# Nanobody substitutions at the surface of a Corynebacterium amidase

The target was N-acetylmuramoyl-L-alanine amidase from Corynebacterium, possibly a single domain of it.

Target sequence: MPNAYKTTHTLLTANDDGIAGTRRLLAVHTFEGQDLDAVAMARYQQSLDAAGSYHLVIDRDGASARENDDEYIPWAAMYTGNRAAFHFSLAGRAAMTRDEWLARPAQLETLAQVLAAYSKAYGIPLIRRDAADLARGAWGVCGHADISGAWHESDHTDPGPGFPFDVVIDRAKAILAEALDPNRCTPN

Starting nanobody, numbered sequentially along the chain: QVQLQESGGGLVQAGGSLRLTCALSERIDNLNIVGWFRQPPGKEREFVASLKVRDDRTHYTDSVKGRFTISRDNAENTLYLQMNSLKTEDTAVYYCAALRRPPGGYGGGESYWGQGTQVTVSS

The predicted pose of the binder on its target:
């Protein structure tokens, strides 16, 4: 099964629950703690002390690392959330303000590229979903907080109220639209 | 309560080999992940190798790939780390570790650690 996005680095972890079924969500997390680069984040998630993992991590400079291949269930959001989504974690903290996030354009651009690639590969619409939407089985883009609110297996609040989902999703839609534009195809 | 006991450490010349052994008090098949970590002198403990019990997938830190091999023996209830082409930077206390997750896959589980065995690689 080919992965939907080619990351800057690959550091695979054993922190997974095996082969996934259908995923209907693209879930955004924050890594918290110190603002690590992508390799350092992925290296930490190879540790048993972390007791967690994602598909991809993205640092403030827009570099990325793959921690799990797309077909695996990472340890990102407890039982139900792990199985419902592809999981992407950002260097940063849920407490960051909108302006602090917007000061990281390379990170946001990489996330938008990831969302567009997964939307294209897996047919997940680039639509912001809240906890009630998730509970009803909607497909789309969410935060870890929405997963917590939908299934009540945790009480996480990331990526936080400052995270600019609107900016990232609009950019991801533009990337996807450019990729599908027939005017950009040249005849072979 | 999983008890782990390492053995097989010692002094070895650079380029040499050692095989570390970890005896577990519980069947390996009841665990999710088993692995090896090390703490070099004056440094934090770092990941070396892991083995996913369900499907025997292995992962290694970059500095040991191609030189170290993690394996297990269910009949002996034992985890191994074969260390070849040893370098002085491999000098560390080596820890065997295991993770058990609750039935049904909820939560992060519970990790268990051995006491460590010293590996010293001389030039």
């Amino acid at each position: 099964m080919p992965n939907a996005y080619k990351t800057t680095h690959t550091l695979l972890t054993a922190n997974d629950d095996g082969i996934a079924g259908t995923r209907r969500l693209l879930a955004v997390h924050t890594f918290e703690g110190q603002d690590l680069d992508a390799v350092a984040m992925a290296r930490y998630q190879q540790s048993l002390d972390a007791a967690g993992s994602y598909h991809l991590v993205i640092d403030r400079d827009g570099a990325s690392a793959r921690e799990n291949d797309d077909e695996y269930i990472p340890w990102a959001a407890m039982y139900t959330g792990n199985r419902a989504a592809f999981h992407f974690s950002l260097a940063g903290r849920a407490a960051m303000t909108r302006d602090e996030w917007l000061a990281r354009p390379a990170q946001l651009e990489t996330l938008a590229q990831v969302l567009a690639a997964y939307s294209k590969a897996y047919g997940i619409p680039l639509i912001r979903r809240d906890a009630a939407d998730l509970a009803r089985g909607a497909w789309g883009v969410c935060g870890h907080a929405d997963i917590s609110g939908a299934w009540h297996e945790s009480d996480h609040t990331d990526p936080g109220p400052g995270f600019p989902f609107d900016v990232v999703i609009d950019r991801a839609k533009a990337i996807l639209a450019e990729a599908l534009d027939p005017n950009r195809c040249t005849p072979n | 309560q999983v008890q782990l006991q390492e053995s097989g450490g010692g002094l070895v010349q650079a380029g040499g080999s050692l095989r570390l052994t970890c005896a577990l008090s519980e069947r390996i098949d009841n665990l999710n992940i088993v692995g090896w970590f090390r703490q070099p002198p004056g440094k934090e403990r770092e990941f070396v190798a892991s083995l996913k019990v369900r499907d025997d997938r292995t992962h290694y830190t970059d500095s040991v790939k191609g030189r170290f091999t993690i394996s297990r023996d269910n009949a002996e209830n034992t985890l191994y780390l074969q260390m070849n082409s040893l370098k002085t930077e491999d000098t560390a206390v080596y820890y065997c570790a295991a993770l058990r997750r609750p039935p049904g896959g909820y939560g992060g589980g519970e990790s268990y650690w051995g006491q460590g065995t010293q590996v010293t690689v001389s030039s």

Every structure and effect on binding described here came from a prediction model, and none was measured.

## The target's acidic loop and the surface facing CDR3

In trial 1, the binder took R to Y at position 57 and R to T at position 101, and its predicted binding went down. R57, in CDR2, had formed a salt bridge with target D16 and rested against target Y72. R101, in CDR3, had paired with target D17 and lain against target W75. The variant could not be placed reliably, plausibly because neither new residue offered a positive charge to these aspartates. The starting sequence remained the working design.

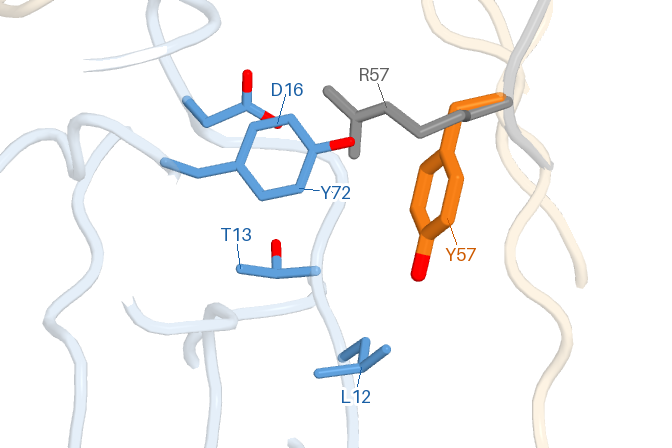
R to Y at position 57, overlaid on the earlier pose near target D16 and Y72, with the old side chain gray, the new one orange and target residues blue. Dashes in these pictures mark polar contacts in a single prediction; the discussion ignores those that don't recur across predictions.

Trial 2 combined R to D at position 54 with G to W at positions 104, 105 and 108. Carrying these, the modelled complex appeared more stable than the working design. In CDR3, W104 now lay against target Y79 and W108 against target A51, where the glycines had only grazed them, while W105 just brushed target M78. Position 54 gave up its hydrogen bond to the backbone of target D17, and binder Y106 left target Y79. Added nonpolar surface may have outweighed these losses, though no single substitution could be credited. All four were carried forward.

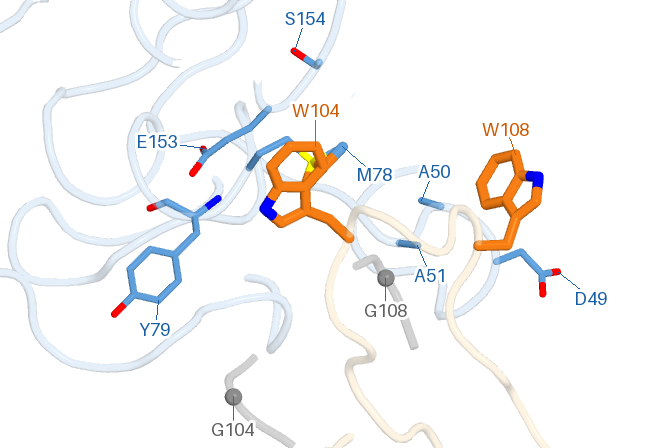
G to W at positions 104 and 108, overlaid in the new pose near target A51, M78 and Y79.

Trial 3 evaluated I to L at position 33 with R to A at position 101, and the prediction was strongly unfavorable. I33, in CDR1, had nestled against target A14 and L48, whereas R101 had no persistent contact in this working design. The variant had no dependable pose. Leucine branches farther from the backbone than isoleucine and may have fitted poorly, but the arginine's loss could also have mattered. Both were dropped.

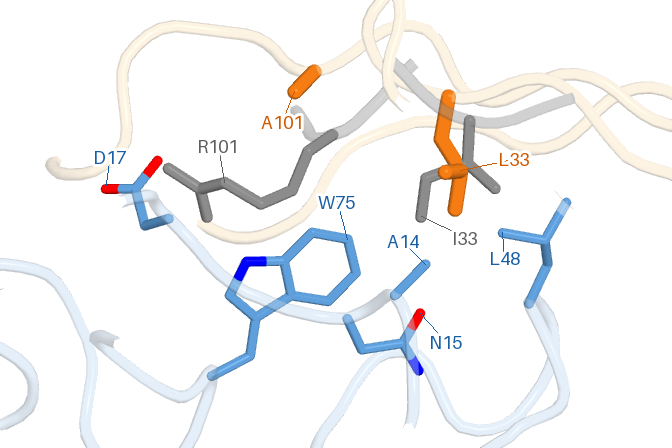
I to L at position 33 and R to A at position 101, with target A14, D17, L48 and W75.

With R to L at position 57, H to Y at position 59, W to H at position 104 and S to L at position 111 in trial 4, the predicted association deteriorated sharply. R57's salt bridge to target D16 was at stake, as were H59's hold on target L12 to A14 and W104's on target Y79. S111 had only skimmed target D49. No credible complex emerged to show which change was responsible, and the working design stayed.

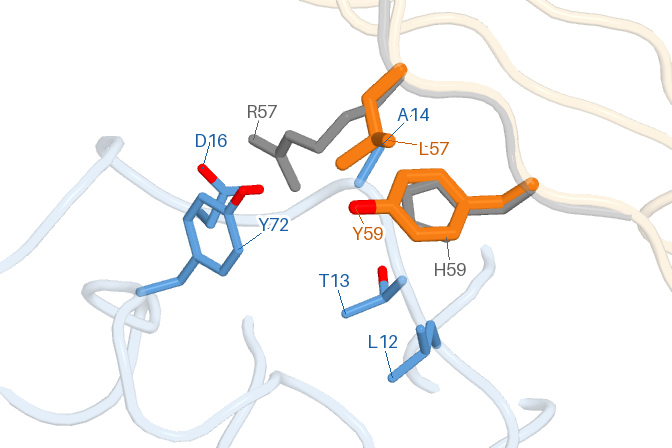
H to Y at position 59 and R to L at position 57, overlaid on the earlier pose near target L12, A14, D16 and Y72.

## The target's L12 to A14 stretch and its surroundings

In trial 5, H to Y at position 59 and W to Y at position 105 probably left the binder holding the target more tightly, by the model's estimate. Y59, in CDR2, covered target L12, T13 and A14 as histidine had, but without the hydrogen bond to the T13 backbone. Y105 lost the tryptophan's faint touch on target M78. Elsewhere, binder K52 gained a salt bridge with target D16, and binder S111 settled against target L48. The hydrogen bond was evidently dispensable, and Y59 alone was unlikely to explain trial 4. This became the working design.

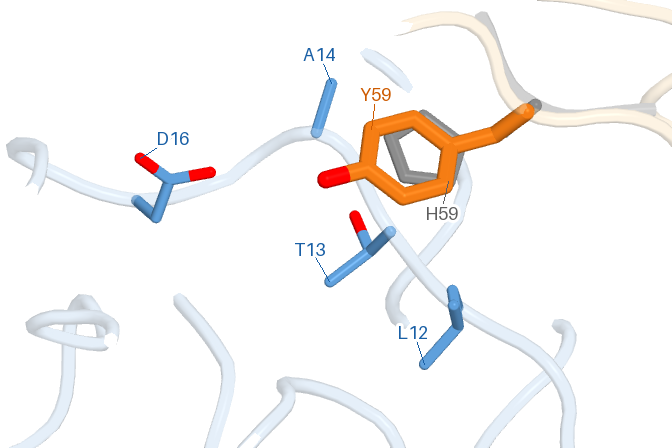
H to Y at position 59, beside target L12, T13, A14 and D16.

Trial 6 made I to S at position 33 and Y to E at position 59, which, per the model, probably impaired recognition severely. I33 had contacted target A14 and L48, and Y59 the stretch from target L12 to A14. The variant found no reliable pose. Serine offers little nonpolar surface, and glutamate may have been unwelcome so near target D16. Neither was kept.

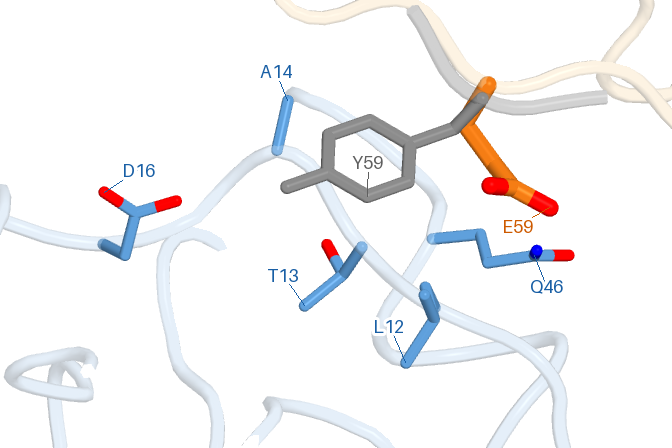
Y to E at position 59, with target L12, T13, A14 and D16.

When trial 7 made S to A at position 50 and Y to G at position 106, predicted binding went up. In CDR2, A50 grazed target A14 just as serine had. G106 kept only a trace of the tyrosine's contact with target M78, and binder S111 drew away from target L48. The contacts did not explain the gain. Both substitutions entered the working design.

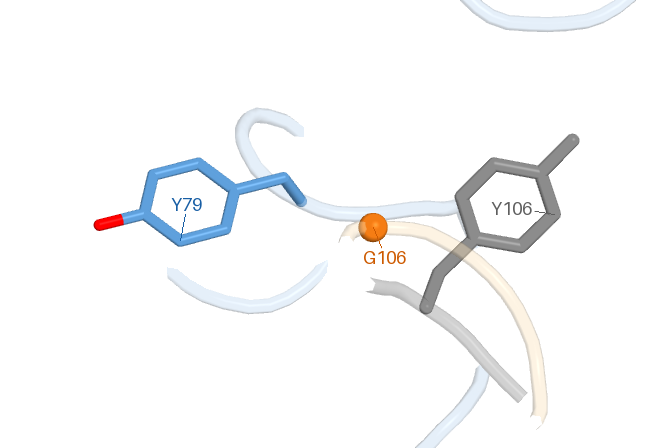
Y to G at position 106, overlaid in the new pose near target Y79.

Trial 8 brought K to F at position 52, L to F at position 99, P to F at position 103 and Y to V at position 105. Carrying them, the modelled complex appeared about as stable as the working design, but in a different pose. K52, in CDR2, had bonded to target A14 and D16, and L99, in CDR3, had lain against target L48 and W75. F52 instead met target K173 and L176, and F99 met target L180. Positions 103 and 105 lost their light touch on target Y79. Because the binder had moved, the tie did not show that the original site tolerated these residues. The variant was set aside.

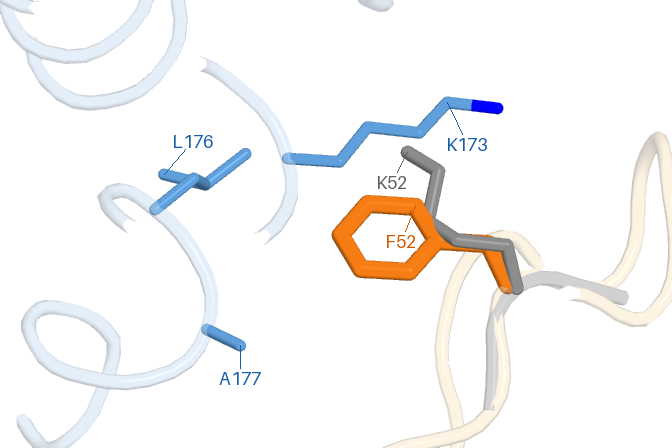
K to F at position 52, overlaid in the new pose near target K173, L176 and A177.

Trial 9 evaluated Y to L at position 59 alone, and the predicted effect was favorable. L59 kept the contacts with target L12 and A14 but let go of T13, and binder S111 returned to target L48. A compact aliphatic side chain seemed to suit these two nonpolar residues better than an aromatic ring. L59 was carried forward.

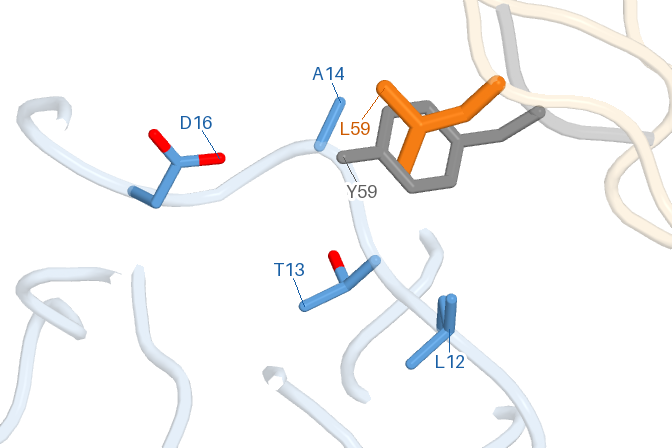
Y to L at position 59, beside target L12, T13 and A14.

With L to A at position 59 and A to G at position 97 in trial 10, the modelled association deteriorated greatly. A59 no longer held target L12 or A14. G97, at the base of CDR3, skimmed target L48 as alanine had, and binder W113 gained contact with that leucine. Alanine was probably too short at position 59, although glycine could also have loosened CDR3. The working design was unchanged.

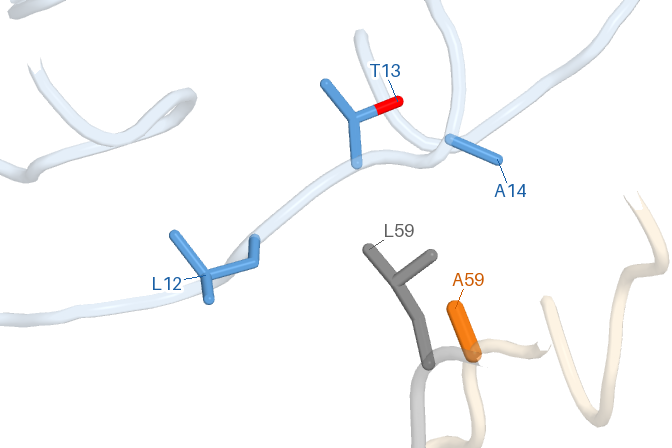
L to A at position 59, beside target L12, T13 and A14.

## Around target D16, L48 and D49

In trial 11, K to R at position 52 and S to D at position 111 probably left the binder holding the target far less tightly, according to the model. K52 had hydrogen-bonded to the backbone of target A14 and D16 and formed a salt bridge with D16. S111 had touched target L48 and hydrogen-bonded to target D49. No trustworthy pose resulted. Arginine's broader tip may not have fitted, or D111 may have been repelled by target D49. Both were discarded.

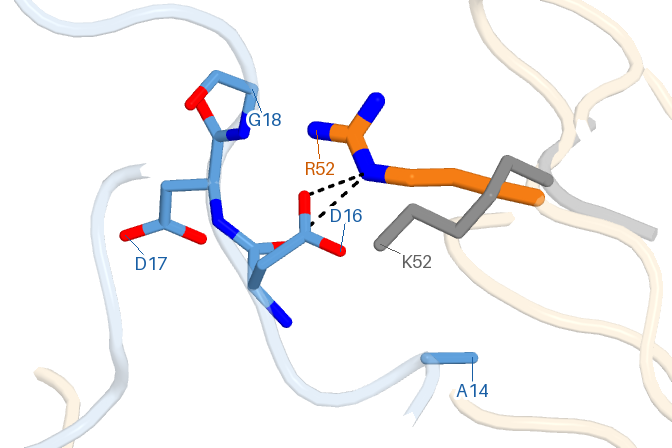
K to R at position 52, near target A14, D16 and D17.

Trial 12 paired R to Y at position 57 with L to M at position 99, which, per the model, probably impaired recognition badly. Tyrosine could not replace R57's charge at target D16, and flexible methionine may have filled the space by target L48 and W75 less well than leucine. The binder could not be placed with confidence, and neither substitution was retained.

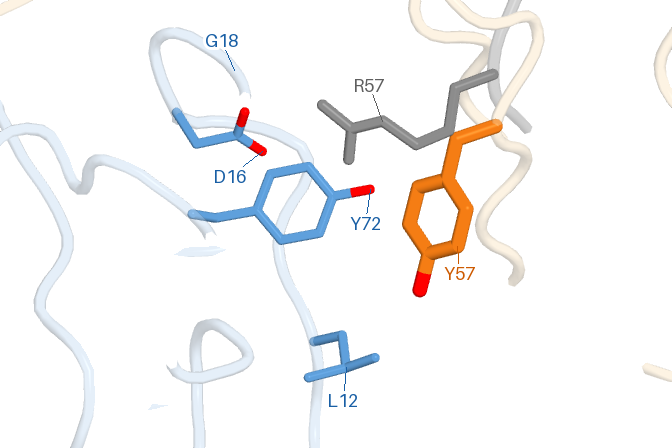
R to Y at position 57, near target D16 and Y72.

When trial 13 made L to I at position 59 and S to P at position 111, predicted binding stayed about level. I59 met target L12 and A14 as leucine had. P111 lay against target L48 and D49 without serine's hydrogen bond. CDR3 also traded contacts: binder R101 left target D17 and W75, and binder L99 left target L48, while binder P102 and P103 reached target W75 and P103 also met target A51. These exchanges may have balanced out, and the working design stayed.

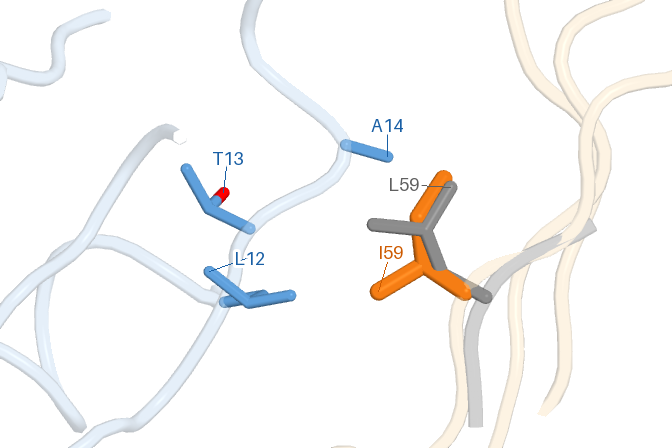
L to I at position 59, beside target L12, T13 and A14.

Carrying Y to T at position 105 in trial 14, the modelled complex appeared about as stable as the working design. Y105 had only brushed target M78 and Y79, and threonine made no lasting contact, so little seemed to depend on this side chain. Tyrosine was retained.

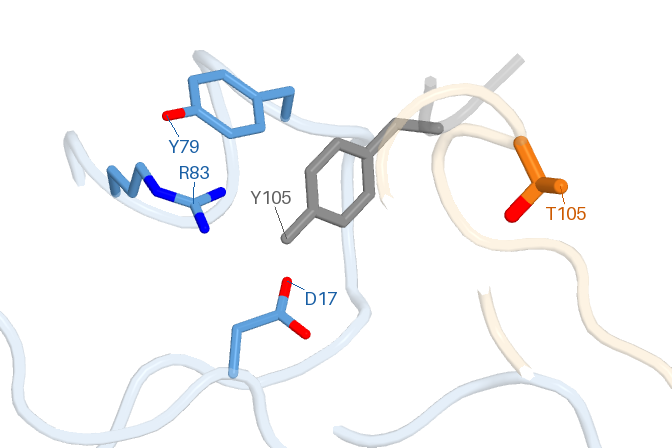
Y to T at position 105, with target D17, Y79 and R83.

Trial 15 evaluated K to N at position 52 alone, and the prediction was strongly unfavorable. Lysine's hydrogen bonds to the backbone of target A14 and D16, and its salt bridge with D16, gave way to faint contacts, and the pose shifted. Shorter and uncharged, asparagine apparently could not anchor the binder on this loop. K52 stayed.

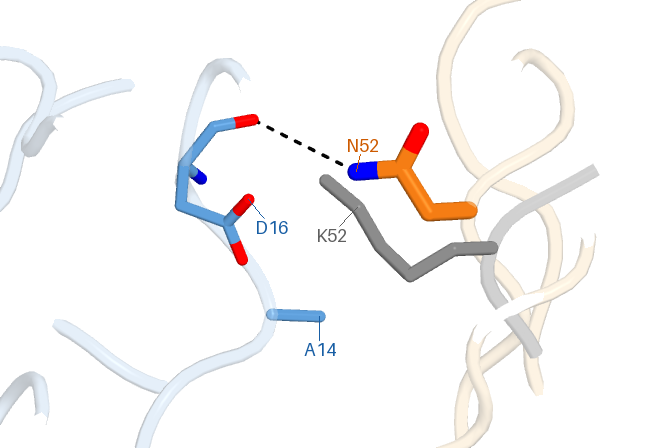
K to N at position 52, beside target A14 and D16.

Trial 16 combined I to V at position 33, R to K at position 57, A to Y at position 97 and S to G at position 111, and the predicted association deteriorated sharply. I33 had touched target A14, L48 and W75, R57 had held target D16 and Y72, and A97 and S111 had bordered target L48. Valine and lysine may have lacked reach, tyrosine may have crowded the interface, and glycine could not supply serine's bond to target D49. Without a reliable pose, the causes could not be separated. None was adopted.

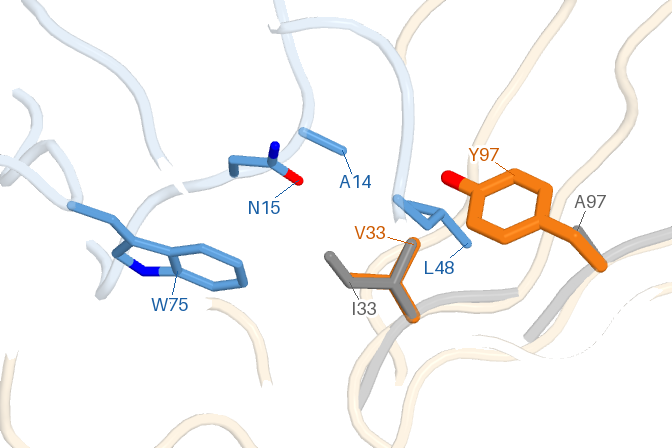
I to V at position 33 and A to Y at position 97, overlaid on the earlier pose near target A14, L48 and W75.

In trial 17, R to Y at position 57 on its own probably left the binder far less tightly bound in the model. Y57 lost the salt bridge to target D16 and only grazed target Y72. Binder R101 also left target D17 and W75 as binder P102 and P103 moved in. A similar CDR3 exchange had been tolerated in trial 13, which pointed to R57's own contacts as the costly loss. Arginine was kept.

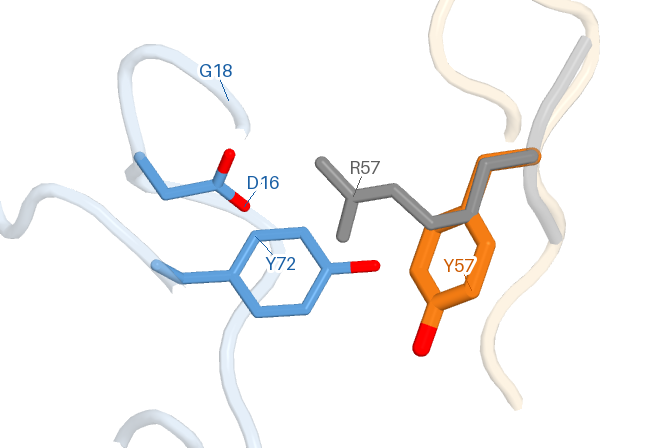
R to Y at position 57, with target D16, G18 and Y72.

Trial 18 made A to G at position 50 and S to Y at position 111, which, per the model, probably impaired recognition heavily. G50 lost alanine's light touch on target A14. Y111 lay against target L48 and D49 without a hydrogen bond, and binder W113 lost both its packing and its hydrogen bond with D49. Since proline had been tolerated at position 111, tyrosine's bulk seemed a likelier problem than the missing serine bond, though glycine may have contributed. Neither was kept.

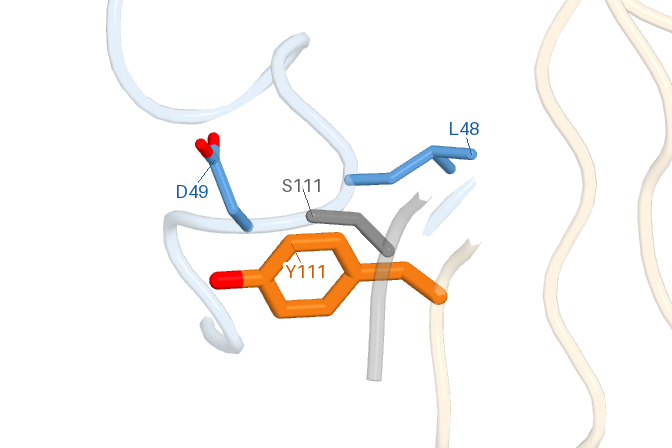
S to Y at position 111, beside target L48 and D49.

## What the target wants from a binder

The best design was the one from trial 9, with a confidently modelled interface and far better predicted binding than the start. It differed from the start by A50, D54, L59, W104, Y105, G106 and W108.

Final sequence: QVQLQESGGGLVQAGGSLRLTCALSERIDNLNIVGWFRQPPGKEREFVAALKVDDDRTLYTDSVKGRFTISRDNAENTLYLQMNSLKTEDTAVYYCAALRRPPWYGGWGESYWGQGTQVTVSS

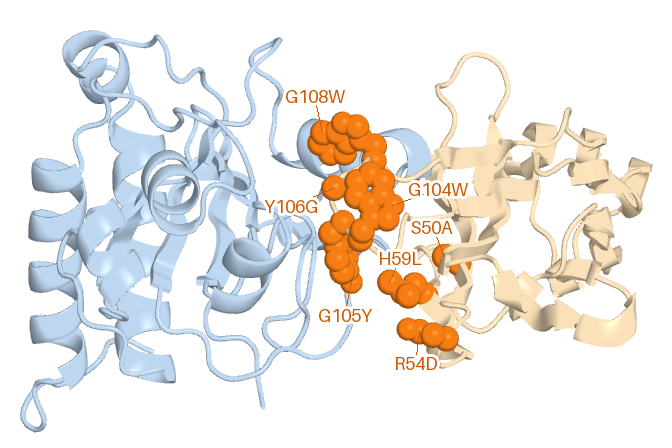
The final complex, with the target pale blue, the binder pale orange and side chains that differ from the start as orange spheres.

The predictions favored positive charge facing target D16, supplied by binder K52 and R57, each supported by a single substitution. Binder R101 paired with target D17 but seemed less essential. They also favored a medium-sized aliphatic residue at binder position 59, leucine or isoleucine, against target L12 and A14.

Around target L48 and W75, the favored design kept nonpolar I33 and L99, though these were only ever changed alongside other positions. Framework F37 and F47 lay along the target's Q46 to L48 segment, and binder R45, S111 and W113 met target D49 with a salt bridge and hydrogen bonds. Binder W108 covered target A51, while position 105 mattered little.

The predictions argued most clearly against removing the charges at binder positions 52 and 57. Less certainly, because the substitutions came in groups, they argued against altering I33, placing a tiny or acidic residue at position 59, or placing a bulky or acidic one at position 111.